Student: What surface of the target does this binder cover?

Tutor: The target is an HTH crp-type domain-containing protein from Streptomyces. The site runs from a helix bearing positive charges, across a neighbouring strand, to a loop containing prolines. The binder is a helical minibinder of 75 residues.

Student: Here is the target sequence: MTRIETVNKRTGEVNDFTVHSSASAAHGLWFRGGGFTTMGYAAHNALADANLSVSAYKLFHKMCALQNRKDHGLVLVESQTKFAEQVGMSQASVSRALKQLAAEGFIYPDGRNWRIRPDFVFNGNGVAQGQAVQGIPAGTPDPYAGERADLRVVDGGDEGRDGDQA

And here is the starting binder: SEEEYEELKKDFEELAEIVKNGGFTPEVRKKLKELLDRAENILDDAAKNGSMSYSIMVKFYKLELKIYDILEENQ

Co-folded model of the target and the binder:
């Protein structure tokens, strides 16, 4: 065994691994279900600060789990109906949640499919990640672009309306 | 295009002002849904021909979210 990726999904810590001799084998992490993806500290903070609806947070995690293992970051959407079934949400909730995630820059469209922003969440190695980052469209919002002043609260100072499952 | 966004935004702002003043009627609801359809059609056309920058697409996403908010609030 020569290369293992590890991540604590709650903290987002990513440990680099190298090929090891028998004396210092890297710590291998195993996760229930066999697969995992990495998420950086910046992504965790940006998601927590984004004030998304409950459904948007749910959808983001579902999309992370649905990432293509070969075309890293890609989330296939054959139809809105089938995608809604896959994630266990109504079509209306999916449509609204996708717009929220895209408007904040956590995902971006790739034709009829979606991609998760690879410098926040990625399920491949660093070489593949470097290539994927070059594919982020110019003008994609950066949800970690600095200060989250009070603008995260609402337009005009109202409480957020993140109760689409109220 | 950005011109299409500004036209849609103007039409939305007129409807939003009516709603702010208590005029949320079935006709206003219908017009808001028509704005959503216009935005989706513009976005679909842009995806086919690659003619729109992503920054403009984000403006459409945000406008659609405002429309959804009004429709949800006044159900």
């Amino acid at each position: 065994m020569t290369r293992i990726e590890t991540v604590n999904k709650r903290t987002g810590e990513v440990n680099d691994f190298t090929v090891h001799s028998s004396a210092s084998a890297a710590h291998g992490l195993w996760f229930r279900g066999g697969g995992f993806t990495t998420m950086g500290y910046a992504a965790h903070n940006a998601l927590a600060d984004a004030n998304l609806s409950v459904s948007a947070y749910k959808l983001f995690h579902k999309m992370c789990a649905l990432q293509n293992r070969k075309d890293h970051g890609l989330v296939l959407v054959e139809s809105q109906t089938k995608f809604a079934e896959q994630v266990g949400m109504s079509q209306a909730s999916v449509s609204r949640a996708l717009k929220q995630l895209a408007a904040e820059g956590f995902i971006y469209p790739d034709g009829r499919n979606w991609r998760i922003r690879p410098d926040f969440v990625f399920n491949g190695n660093g070489v593949a990640q470097g290539q994927a980052v070059q594919g982020i469209p110019a003008g994609t919002p950066d949800p970690y672009a600095g200060e989250r002043a009070d603008l995260r609260v609402v337009d005009g100072g109202d409480e957020g309306r993140d109760g689409d499952q109220a | 295009s950005e011109e299409e966004y500004e036209e849609l935004k103007k039409d939305f702002e007129e409807l939003a002002e009516i709603v702010k003043n208590g005029g949320f009627t079935p006709e206003v609801r219908k017009k808001l849904k028509e704005l959503l359809d216009r935005a989706e059609n513009i976005l679909d056309d842009a995806a086919k021909n690659g003619s729109m920058s992503y920054s403009i697409m984000v403006k459409f996403y945000k406008l659609e979210l405002k429309i959804y908010d009004i429709l949800e609030e006044n159900q």

How do they meet?

Tutor: Every structure and change in binding here is a prediction, not a measurement. On the binder's third helix, Tyr54 lies against the target's strand and loop, with Val58 beside it. Tyr61, Lys62, Leu65 and Tyr68 follow the target's helix. Binder Glu40 and Glu64 form salt bridges with target Lys99, and Asp69 forms one with target Arg96. Each round mutates the baseline, the best binder so far. Any residue numbered above 75 belongs to the target.

Student: The first round changes Lys9 to Leu, Ser51 to Asp and Tyr61 to Trp. Only Tyr61 has steady target contacts, with Lys99 and Ala102. Tell me plainly whether this helps or harms predicted binding.

Tutor: Neither, really, so the baseline stays. The larger Trp61 also reaches target Ala103 and Pro109, while binder Glu64 loses its salt bridge. The gain and loss may cancel.

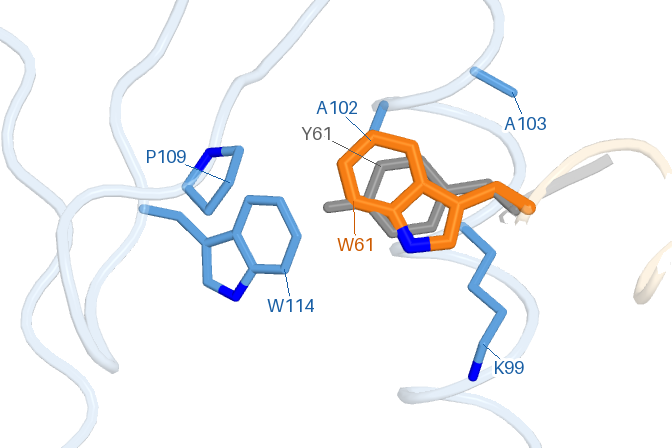
Tyr61 to Trp near target Lys99, Ala102, Ala103 and Pro109, with the old side chain gray, the new one orange and target residues blue. Dashes in these pictures mark polar contacts in a single prediction; the text goes by what most predictions agree on, which may be fewer bonds.

Student: Next come Glu64 to Asp, Leu65 to Phe and Glu73 to Leu. Glu64 pairs with target Lys99, Leu65 rests on Lys99 and Gln100, and Glu73 has no lasting contact. Does this variant enhance modelled binding?

Tutor: No, it reduces it, and the binder can no longer be placed reliably. A shorter acid may reach Lys99 poorly, or the phenyl ring may crowd the target helix, but the effects cannot be separated.

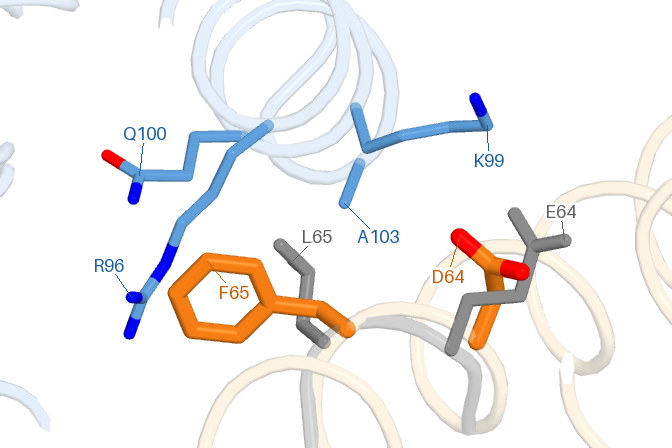
Leu65 to Phe and Glu64 to Asp, overlaid on the baseline pose near target Lys99 and Gln100.

Student: Binder Tyr54 touches target Tyr108, Pro109, Pro137, Thr140 and Pro141. Good or bad for predicted binding: Tyr54 to Met?

Tutor: Good, by a large margin, and Met54 enters the baseline. It keeps those neighbours except Pro141 and adds Gly139, while binder Tyr61 gains target Ala103. A flexible, nonpolar methionine probably fits between strand and loop better than a rigid ring, letting the binder's helix settle.

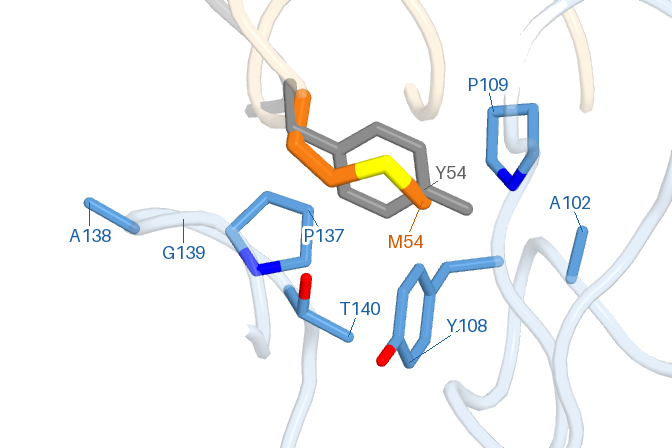
Tyr54 to Met among target Tyr108, Pro109, Pro137, Gly139 and Thr140.

Student: Now Glu40 to Asp and Ser53 to Asp. Glu40, on the second helix, pairs with target Lys99, and Ser53, in a loop, has no steady partner. Is the expected effect on affinity positive, negative, or null?

Tutor: Positive, and both are carried forward. Asp40 keeps the salt bridge, Asp53 grazes target Ala138, and Met54 lets go of Pro137. The shorter acid may hold the lysine at a smaller cost in flexibility, though either mutation could be responsible.

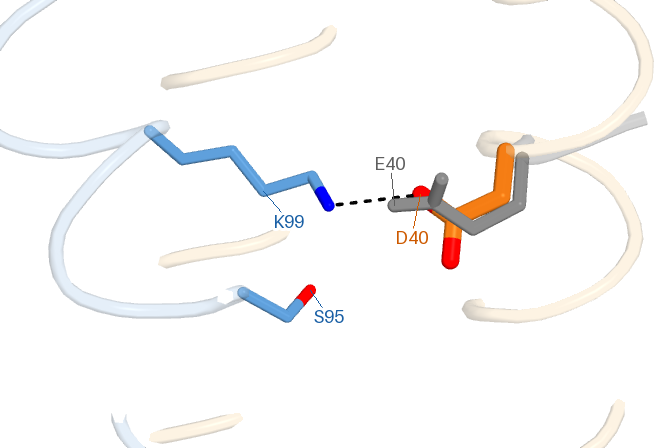
Glu40 to Asp beside target Ser95 and Lys99.

Student: Take Ala39 to Gly, Lys48 to Glu and Tyr68 to Phe. The first two, on the second helix, lack steady contacts. Tyr68 lies on target Arg96 and hydrogen-bonds to Ser95. Say whether the set hurts or helps predicted binding.

Tutor: It helps, and all three join the baseline. Phe68 stays on Arg96 without the hydrogen bond, so the hydroxyl seems dispensable. Gly39 makes no steady contact, Glu48 brushes target Gly111 and Arg112, and binder Lys62 regains a contact with Ala103. Swapping a positive charge for a negative one near Arg112 may contribute, but no mutation is isolated.

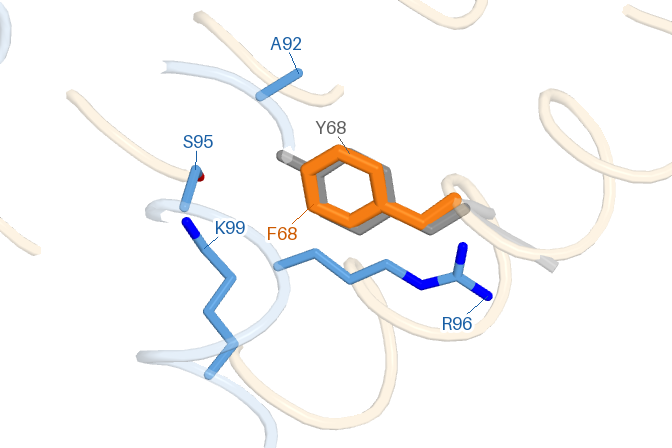
Tyr68 to Phe beside target Ser95 and Arg96.

Student: Binder Asp53 only grazes target Ala138. Does Asp53 to Gln help or harm computed binding?

Tutor: Neither, really, so Asp53 remains. Gln53 has no steady partner, and the contacts of binder Ala47 with Pro109 and Lys62 with Ala103 drop away. Neither those contacts nor this charge appears essential.

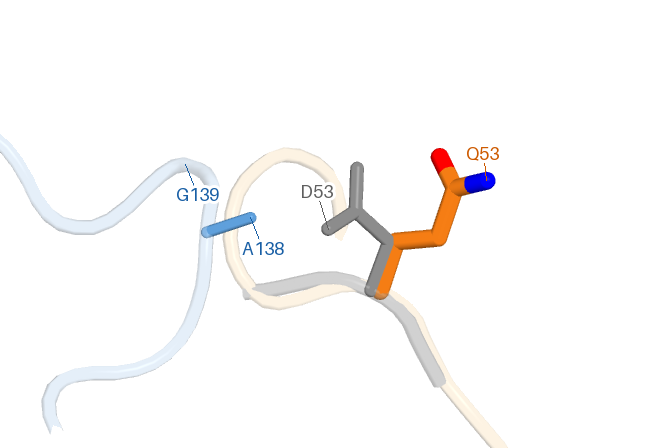
Asp53 to Gln near target Ala138 and Gly139.

Student: This round combines Asp53 to Leu, Met54 to Thr and Phe68 to Thr. Asp53 skims target Ala138, Met54 touches Tyr108, Pro109, Gly139 and Thr140, and Phe68 covers Arg96. Is binding expected to improve?

Tutor: No, it is predicted to fall sharply. Leu53 finds no partner, and Thr54 touches only Pro137 and Thr140. Thr68 still meets Arg96, but binder Asp69 loses its salt bridge there and Ala47 leaves Pro109. Threonine is probably too short to replace either the methionine or the ring.

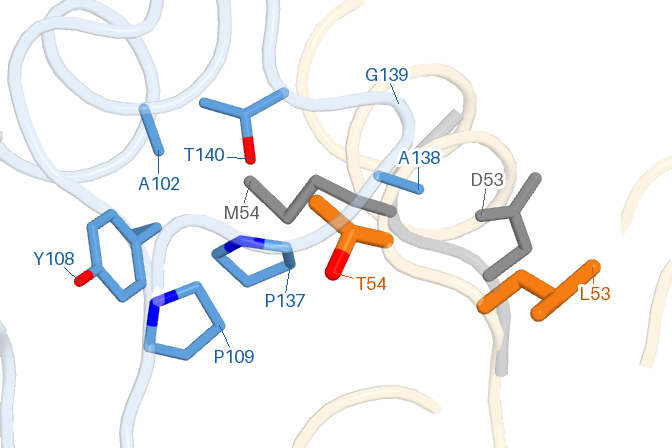
Met54 to Thr and Asp53 to Leu near target Tyr108, Pro109, Pro137 and Thr140.

Student: Consider Glu48 to Phe, Leu65 to His and Glu72 to Gln. Glu48 brushes target Gly111 and Arg112, Leu65 rests on Lys99 and Gln100, and Glu72 pairs with Arg96 in this baseline. Good or bad for modelled binding?

Tutor: Very bad. Phe48 remains marginal, His65 trades Lys99 for Arg96, and Gln72 loses the salt bridge. Binder Met57 also leaves Pro109, and Lys62 leaves Ala103. Losing both a nonpolar contact and a charge pair along the target helix plausibly explains it.

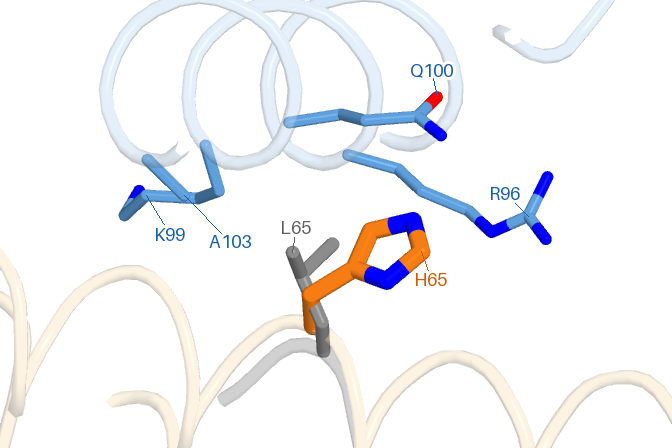
Leu65 to His beside target Arg96, Lys99 and Gln100.

Student: What about Met54 to Gly with Tyr61 to Gly? Met54 spans the target's strand and loop, and Tyr61 now touches Lys99, Ala102, Ala103 and Trp114. Is the predicted effect on affinity positive, negative, or null?

Tutor: Strongly negative, with no dependable bound arrangement. Glycine removes both large side chains and tends to destabilize helices, so packing and shape may both suffer.

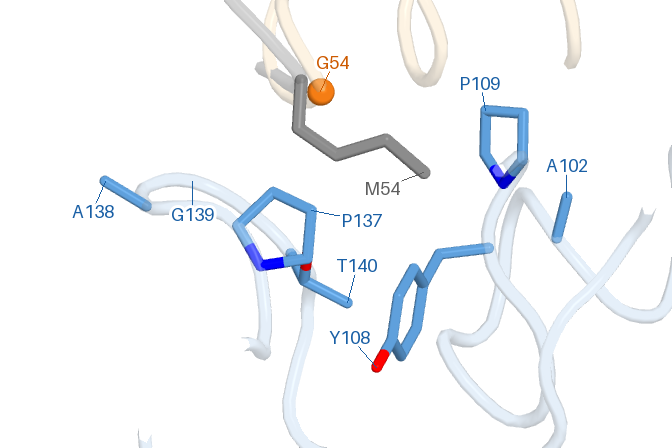
Met54 to Gly, overlaid on the baseline pose near target Tyr108, Pro109 and Thr140.

Student: Then Ser55 to Gln and Leu65 to Gln. Ser55 lightly touches target Ala138 and Gly139, and Leu65 lies on Lys99 and Gln100. Does the pair hurt or help?

Tutor: It hurts predicted binding greatly. Gln55 skims only Gly139, Gln65 keeps only Gln100, and binder Lys62 leaves Ala103. As with histidine, a polar residue at 65 loses Lys99. That suggests leucine suits the hydrocarbon stem of the lysine, although position 65 changes alongside others in both rounds.

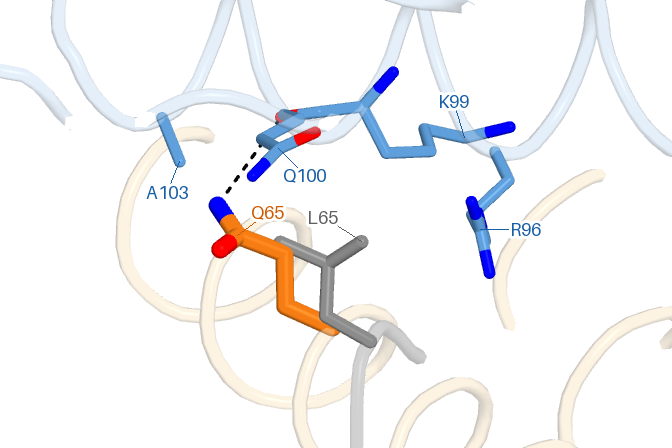
Leu65 to Gln beside target Lys99 and Gln100.

Student: Binder Glu64 both leans on target Lys99 and pairs with its charge. Tell me plainly whether Glu64 to Gln helps or harms modelled binding.

Tutor: Neither, really, and Glu64 stays. Gln64 still leans on Lys99 without the salt bridge, and binder Phe68 now touches that lysine too. The charge may be dispensable because binder Asp40 also pairs with Lys99.

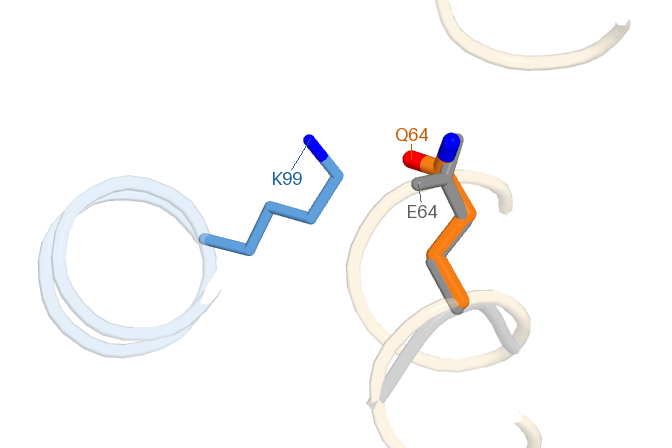
Glu64 to Gln beside target Lys99.

Student: Suppose we pair Met54 to His, at the target's strand and loop, with Glu64 to Lys, at the salt bridge to Lys99. Does that enhance predicted binding?

Tutor: No, it reduces it severely, leaving the binder's placement uncertain. Lys64 probably repels Lys99, which a neutral glutamine would not, and a polar histidine ring may fit poorly where methionine sits.

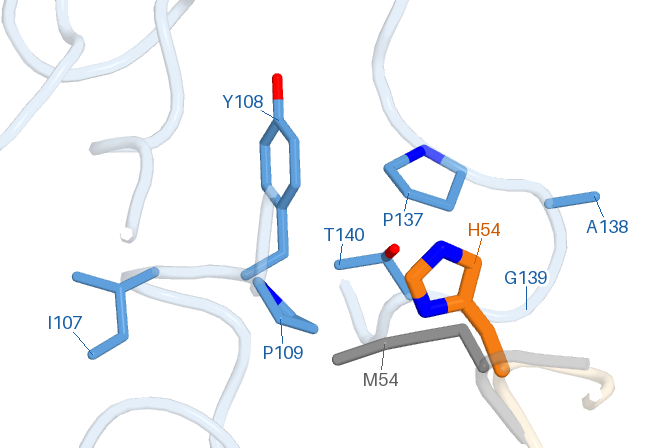
Met54 to His, overlaid on the baseline pose near target Tyr108, Pro109 and Thr140.

Student: Met54 reaches both strand and loop, while Ser55 just skims target Ala138 and Gly139. Good or bad for computed binding: Met54 to Thr with Ser55 to Asp?

Tutor: Bad. Thr54 keeps Gly139 and Thr140 but misses Tyr108 and Pro109, and Asp55 grazes Gly139. Binder Ala47, Tyr61 and Lys62 lose Pro109, Trp114 and Ala103, respectively. Both variants with Thr54 lose its contact with the strand, so reach probably matters here.

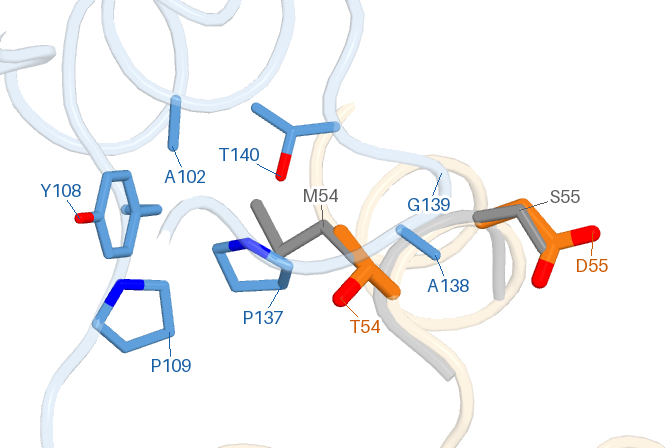
Met54 to Thr and Ser55 to Asp near target Tyr108, Pro109, Gly139 and Thr140.

Student: Now Met54 to Arg and Leu65 to His, replacing the contact with the strand and loop and the one with target Lys99 and Gln100. Is the expected effect on affinity positive, negative, or null?

Tutor: Negative, and large. No trustworthy complex emerges. Both mutations put polar groups where nonpolar side chains sit, and stripping water from those groups is likely to be costly.

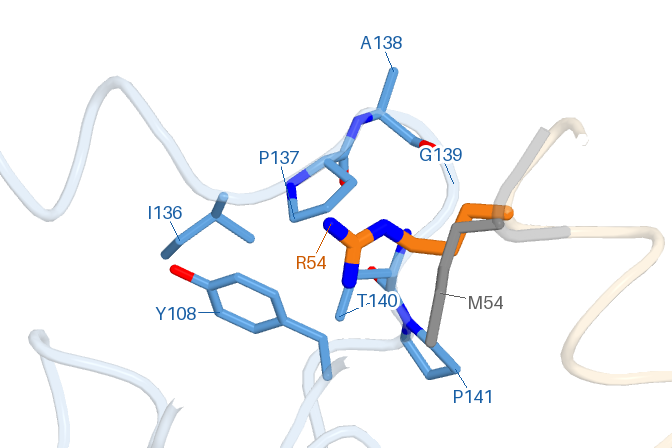
Met54 to Arg, overlaid on the baseline pose near target Tyr108, Pro137 and Thr140.

Student: Binder Glu64 and Glu72 pair with target Lys99 and Arg96, respectively. Say whether Glu64 to Lys with Glu72 to Ile hurts or helps.

Tutor: It hurts predicted binding badly, and the binder has no reliable position. Two acids disappear and a positive charge arrives opposite a positive helix. Repulsion is a reasonable inference, though Lys64 again comes with another mutation.

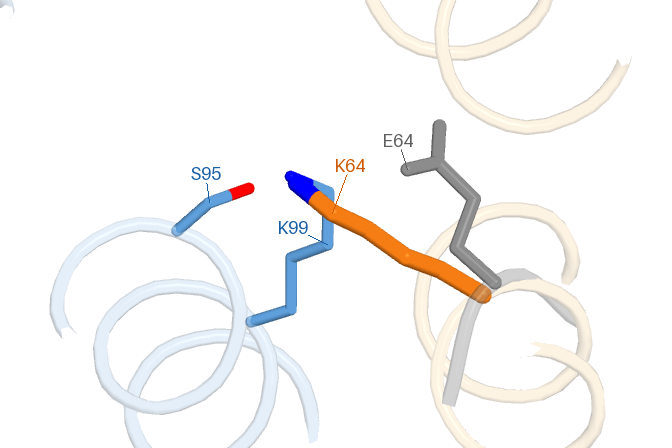
Glu64 to Lys, overlaid on the baseline pose near target Ser95 and Lys99.

Student: Here are Tyr61 to Gln, Lys62 to Leu and Phe68 to Leu. Tyr61 touches the target helix and Trp114, Lys62 meets Ala103, and Phe68 covers Arg96. Do they help or harm modelled binding?

Tutor: They harm it greatly, and the new contacts cannot be read with confidence. Losing two broad aromatic faces could explain it, but so could the mutation at 62.

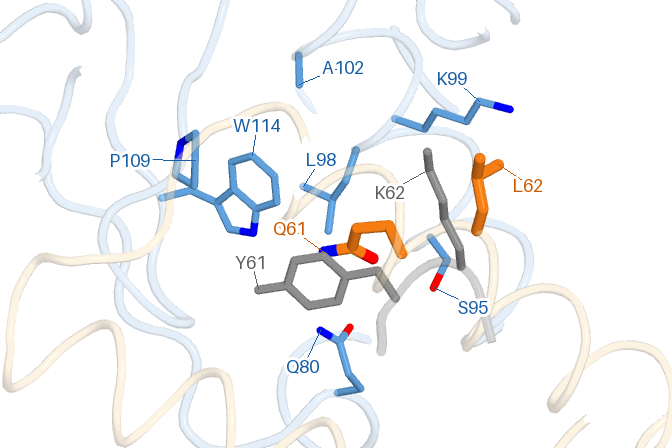
Tyr61 to Gln and Lys62 to Leu, overlaid on the baseline pose near target Lys99, Ala102 and Trp114.

Student: And Lys62 to Val alone, where the lysine touches target Ala103? Does that enhance predicted binding?

Tutor: No, it reduces it sharply, with no convincing placement. The contacts do not explain this, since the Asp53 to Gln variant loses the Ala103 contact harmlessly. Valine branches close to the backbone and may disturb the helix or its fit.

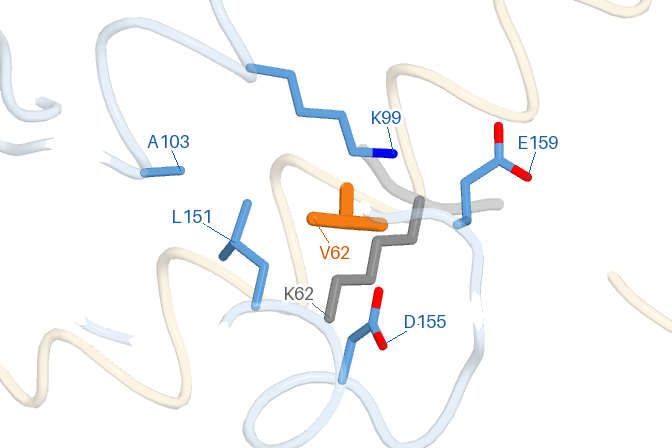
Lys62 to Val near target Lys99, Ala103, Leu151, Asp155 and Glu159.

Student: Ala47, on the binder's second helix, rests against target Pro109. Good or bad for predicted binding: Ala47 to Ser?

Tutor: Neither good nor bad, so Ala47 stays. Serine gives up Pro109 and hydrogen-bonds to the backbone of target Gly111, apparently an even trade.

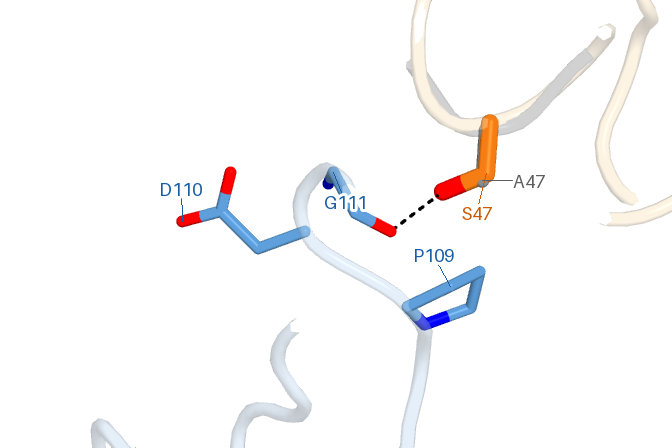
Ala47 to Ser beside target Pro109, Asp110 and Gly111.

Student: Which design is best overall?

Tutor: The one carrying Ala39 to Gly, Glu40 to Asp, Lys48 to Glu, Ser53 to Asp, Tyr54 to Met and Tyr68 to Phe. It is predicted to bind far better than the start, with a confidently modelled interface. Its sequence is: SEEEYEELKKDFEELAEIVKNGGFTPEVRKKLKELLDRGDNILDDAAENGSMDMSIMVKFYKLELKIFDILEENQ

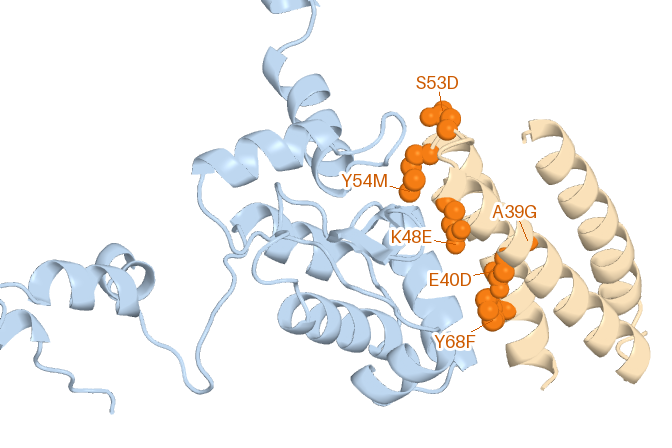
The whole final complex, with the target pale blue, the binder pale orange and side chains that differ from the start as orange spheres.

Student: So what does this target want from a binder?

Tutor: The predictions favor a long, flexible, nonpolar side chain at binder position 54, reaching target Tyr108 and Pro109 as well as the loop. Methionine there is the only gain traced to a single mutation. Along the target helix they favor an aromatic ring at 61, either Tyr or Trp, with Lys at 62, Leu at 65 and Phe at 68. Acids at 40, 69 and 72 complement target Lys99 and Arg96, while 64 accepts Glu or Gln. The peripheral positions 47 and 53 tolerate modest changes.

The predictions argue against valine at 62 and, from combined mutations, against short or polar residues at 54, polar residues at 65, removing the rings at 61 and 68, and placing a positive charge at 64 opposite target Lys99.